# An antibody Fv against a Eubacteriales inorganic diphosphatase

The covered surface of this inorganic diphosphatase had two parts: a group of loops, lying mostly under VH, and a helical stretch under VL. All complexes were modeled, and the binding outcomes are predictions drawn from them, not measurements.

Target sequence: MKRSVTVIVDRPLGSTHPAHPGLVYPVNYGYVPGVIAADGEEQDAYILGSDEPVRQFTGVLAAVVYRRDDVEEKWVVVPVDADFTEAEIARLIDFQEQYFNSTVHLCGD

Starting Fv: VH: EVQLQESGPSLVKPSQTLSLTCSVTGDSVTNNLYSWIRKFPGNKLEYMGYIASDGDINYHPSLKSRISITRDTSKNQYYLQLNSVTTEDTATYYCARNSLDYWGQGTSVTVSS VL: DIVLTQSPATLSVTPGDSVSLSCRASQSIRSNLHWYQQKSHESPRLLIKYVSIRASGIPSRFSGSGSGTDFTLSINSVETEDFGMYFCQQTYDLPLTFGGGTKLEIK

Numbering runs sequentially along each chain. Each candidate was made from, and compared with, the best design so far, called the reference.

## 1. VH S53R and VL Y92W

This pair was expected to weaken the complex greatly. VH S53 had hydrogen-bonded to the backbone of target G14 and S15, while VL Y92 only grazed target Q98. Arginine may have been too large for the serine's niche, but the candidate could not be placed reliably, leaving the cause uncertain.

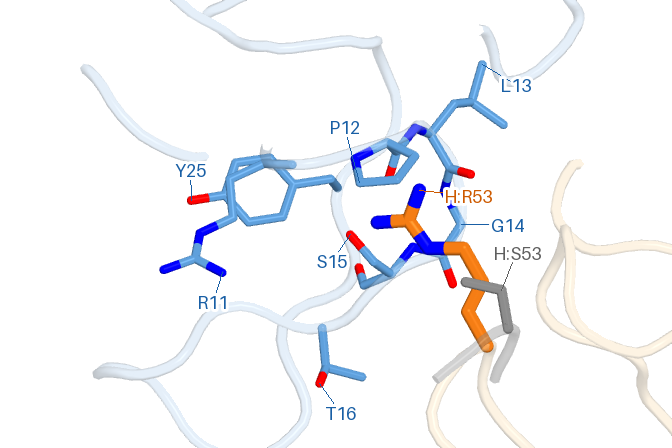
VH S53R laid onto the earlier design's pose near target G14, S15 and T16, with the old side chain gray, the new one orange and the target blue. Each close-up shows one of several predicted models, with close polar atoms joined by dashes; the text follows the consensus of the predictions, so the two can differ.

## 2. VH N31I and VH S99F

These mutations appeared to improve predicted binding. VH S99 had lacked a stable contact, whereas phenylalanine lay against target L13, V24, Y25 and P26. VH I31 settled onto target P53, which asparagine had only brushed. Both plausibly buried nonpolar surface, though their shares were not separated. The candidate became the reference.

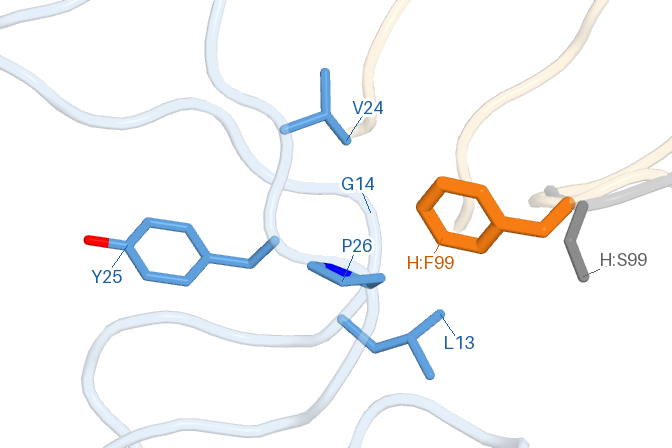
VH S99F with target L13, G14, V24, Y25 and P26.

## 3. VH D54L and VL S52Q

The computed verdict was strongly destabilizing for binding. VH D54 had hydrogen-bonded to the side chain and backbone of target T16. Leucine could do neither and merely skimmed target S15. VL Q52 kept serine's hydrogen bond to target R91, making the lost aspartate the likelier cause.

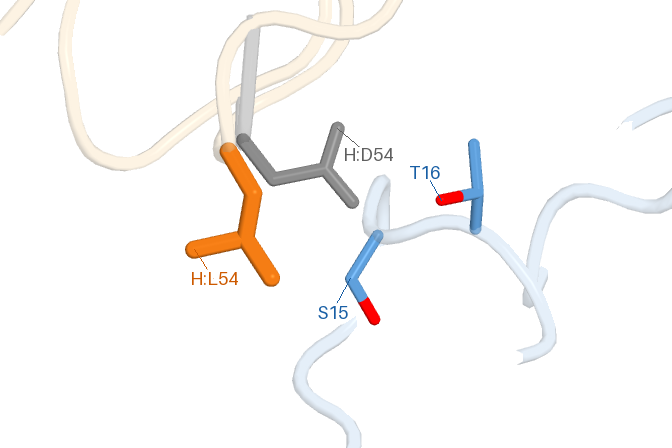
VH D54L with target S15 and T16.

## 4. VH N32M and VL S31F

This candidate was a predicted loser for binding, by a wide margin. VH M32 stayed on target P53, and VL F31 reached target D94 as well as R91. However, VH N98 and F99 lost touch with target L13, so the added bulk may have disturbed the fit nearby.

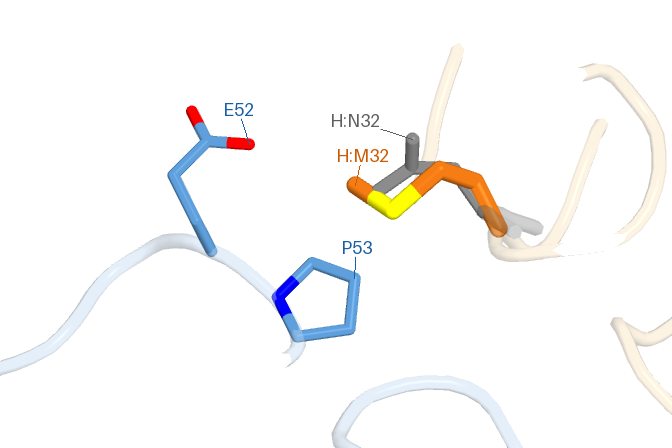
VH N32M with target E52 and P53.

## 5. VH D56G and VH D101R

These changes were expected to strengthen the complex. VH D101 had sat at the edge of target D51, a like charge, and arginine formed a salt bridge there instead. VH N98 gained a hydrogen bond to that target residue's backbone. VH G56 gave up most of its contact with target T16, so the charge reversal seemed the likelier benefit. Both mutations entered the reference.

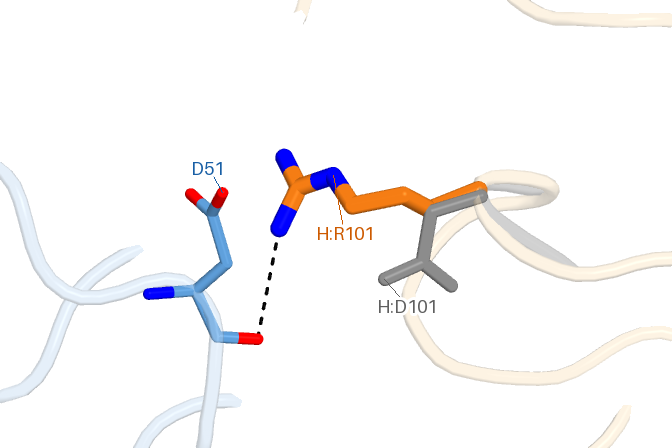
VH D101R with target D51.

## 6. VH I31V and VH N98Y

The pair appeared to impair modeled binding severely. VH V31 still met target P53. VH Y98 lost asparagine's hydrogen bond to the target D51 backbone and rested against target L13 and G14, which VH F99 no longer reached. The two rings may have competed for space.

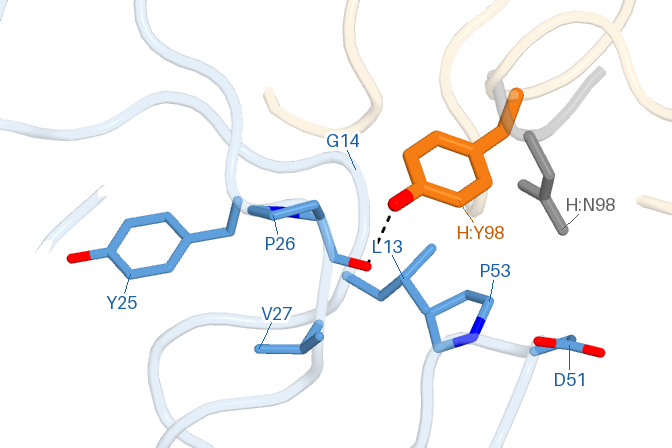
VH N98Y with target L13, G14 and D51.

## 7. VL R30V and VL S52F

The predicted effect was heavily destabilizing. VL R30 had formed a salt bridge with target D94 and leaned on Q98, while valine held neither. VL F52 traded a hydrogen bond to target R91 for packing along A87, E88 and R91. The pose shifted, suggesting that this packing could not replace the polar anchors.

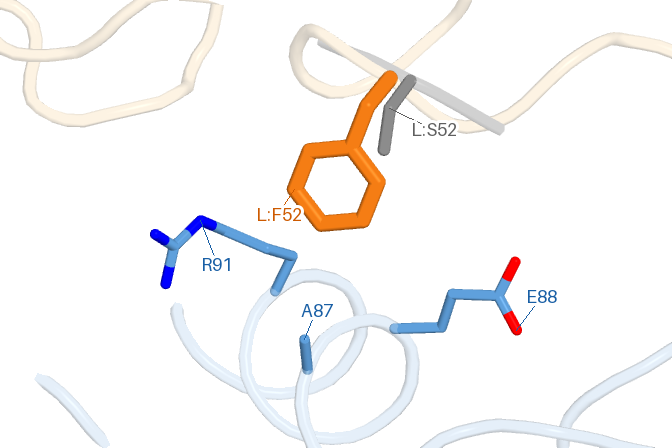
VL S52F with target A87, E88 and R91.

## 8. VL V51Q and VL I53N

The model made this pair a loser for binding. VL I53 had covered target E88 and L92. Asparagine instead hydrogen-bonded to target R91, which VL Q51 also pressed against. Meanwhile, VL S52 and VH N98 lost their hydrogen bonds to the target. The new polar contacts apparently did not repay these losses.

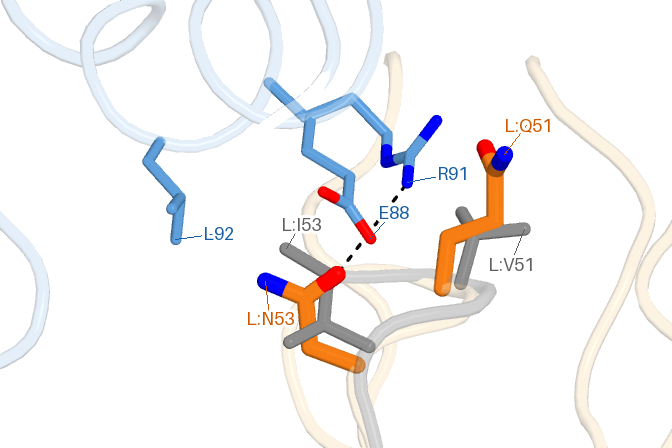
VL I53N and V51Q with target E88, R91 and L92.

## 9. VH G56E and VL R30N

These mutations were expected to weaken the complex considerably. VH E56 restored contact with target T16, but neutral VL N30 hardly reached target D94. As in candidate 7, a large decline accompanied loss of that salt bridge, pointing to the arginine without isolating it.

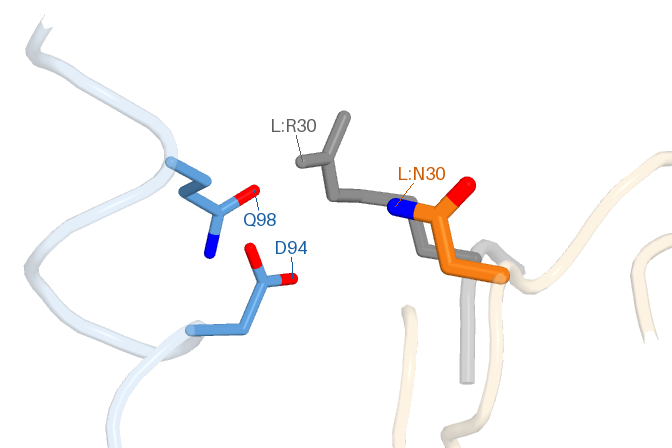
VL R30N with target D94 and Q98.

## 10. VH R97K and VL S52Q

This combination appeared to have little effect on predicted binding. Lysine preserved the salt bridge to target E52, and glutamine kept the hydrogen bond to target R91. The tolerance of VL S52Q here further implicated VH D54L in candidate 3. The reference was unchanged.

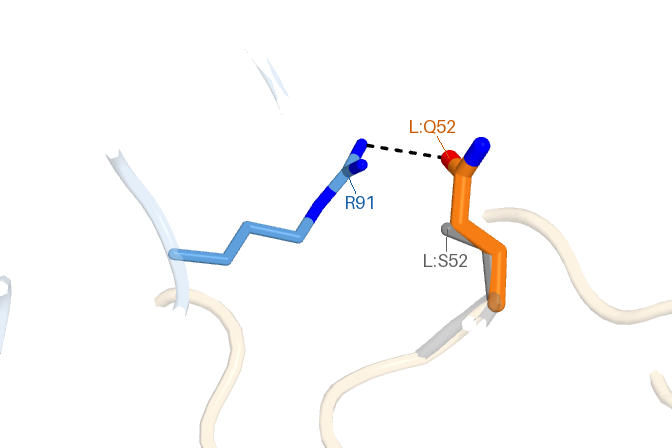
VL S52Q with target R91.

## 11. VL V51I and VL L94W

The computed verdict was stabilizing for binding. The larger VL I51 nestled against target R91, which valine had scarcely reached. VL W94 lost leucine's contact with target G22 and found no lasting replacement. The contacts therefore explained only a possible gain from isoleucine, but both mutations joined the reference.

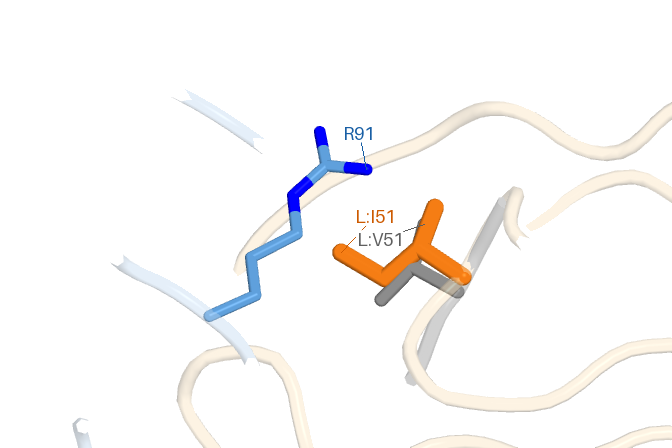
VL V51I with target R91.

## 12. VH R101Y and VL I51V

This candidate lost heavily in predicted binding. Tyrosine still lay against target D51 but had no charge for a salt bridge. Valine withdrew from target R91, and VH F99 lost target G14 and Y25. Either mutation could have contributed.

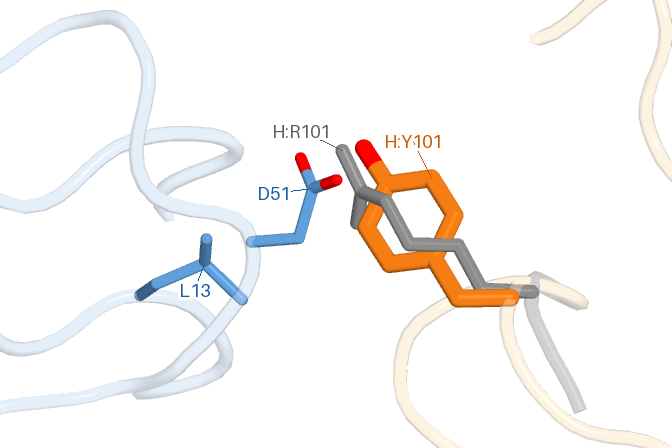
VH R101Y with target L13 and D51.

## 13. VH L33Y and VH R101N

The pair was expected to leave the complex much weaker. VH Y33 retained leucine's contacts with target G14 and V24, although VH F99 lost G14. VH N101 made only glancing contact with target D51. Together with candidate 12, this suggested that the positive charge mattered.

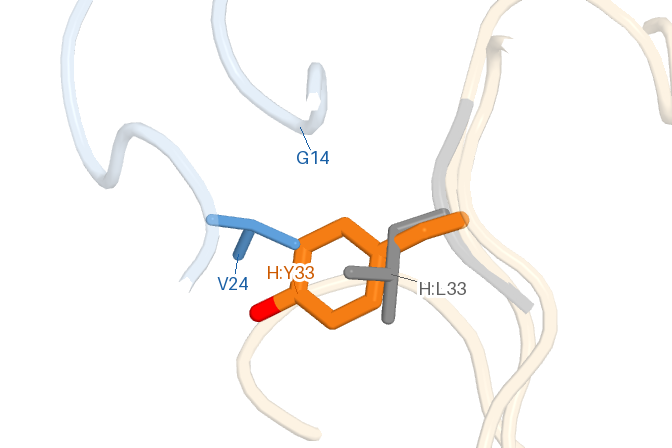
VH L33Y with target G14 and V24.

## 14. VH A52I and VL S31A

These mutations appeared to impair modeled binding sharply. VH A52 had sat just within reach of target G14, T16 and V24, and VL S31 had adjoined target R91. Isoleucine may have crowded the loops, but no dependable pose emerged to support that reading.

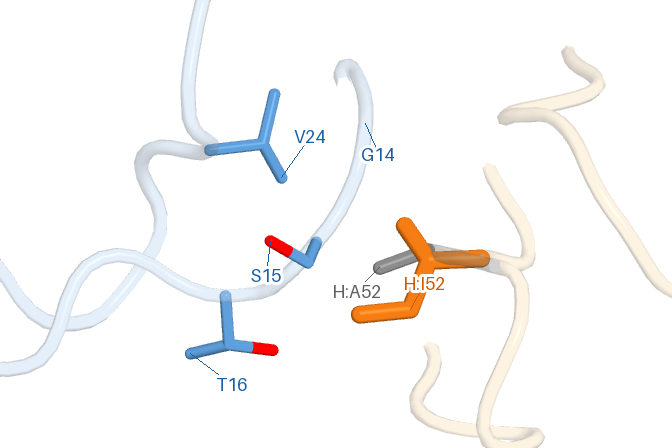
VH A52I with target G14, S15, T16 and V24.

## 15. VH N98V and VL I51V

The predicted result was strongly destabilizing. VH V98 touched target L13 but lost the hydrogen bond to the target D51 backbone, as tyrosine had in candidate 6. VL V51 no longer held target R91, and VH F99 lost target G14. The decline could have come from either mutation.

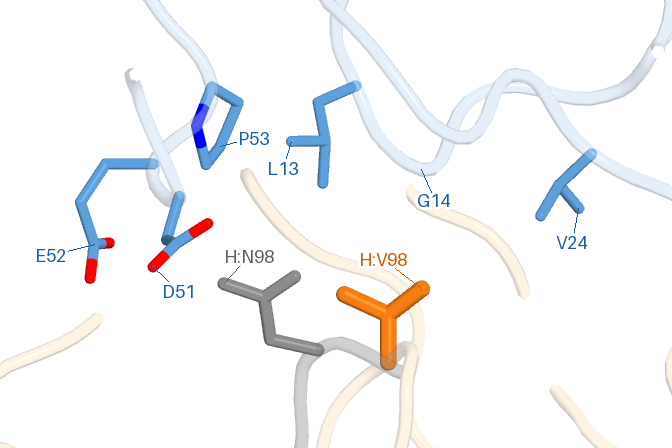
VH N98V with target L13, D51 and E52.

## The resulting design

Candidate 11 was the best overall, carrying VH N31I, D56G, S99F and D101R with VL V51I and L94W. It was predicted to bind far better than the starting Fv, with a confidently modeled interface.

Final sequence: VH: EVQLQESGPSLVKPSQTLSLTCSVTGDSVTINLYSWIRKFPGNKLEYMGYIASDGGINYHPSLKSRISITRDTSKNQYYLQLNSVTTEDTATYYCARNFLRYWGQGTSVTVSS VL: DIVLTQSPATLSVTPGDSVSLSCRASQSIRSNLHWYQQKSHESPRLLIKYISIRASGIPSRFSGSGSGTDFTLSINSVETEDFGMYFCQQTYDWPLTFGGGTKLEIK

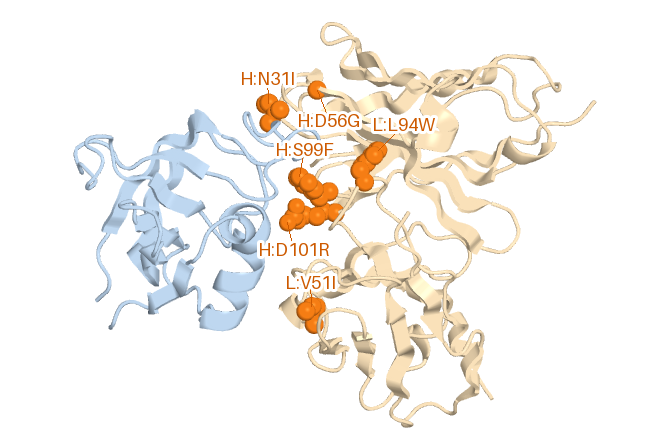
The whole final complex, with the target pale blue, the binder pale orange and side chains that differ from the start as orange spheres.

## What the predictions favored

Because mutations came in pairs, preferences at single positions remain inferences. The predictions favored positive side chains opposite the target's acids: VH R101 at D51, VL R30 at D94, and arginine or lysine at VH 97 facing E52.

They favored nonpolar cover from VH F99 over target L13 and V24–P26, VH I31 on target P53, VL I51 along target R91 and VL I53 by target L92. Hydrogen bonds came from compact VH S53 and D54 at target G14–T16, VH N98 at the target D51 backbone, and serine or glutamine at VL 52 facing target R91.

The changes to avoid were neutralizing those salt bridges, trading those hydrogen bonds for hydrophobic contact, and adding bulk at VH 52 or 53 beside the target's G14 loop.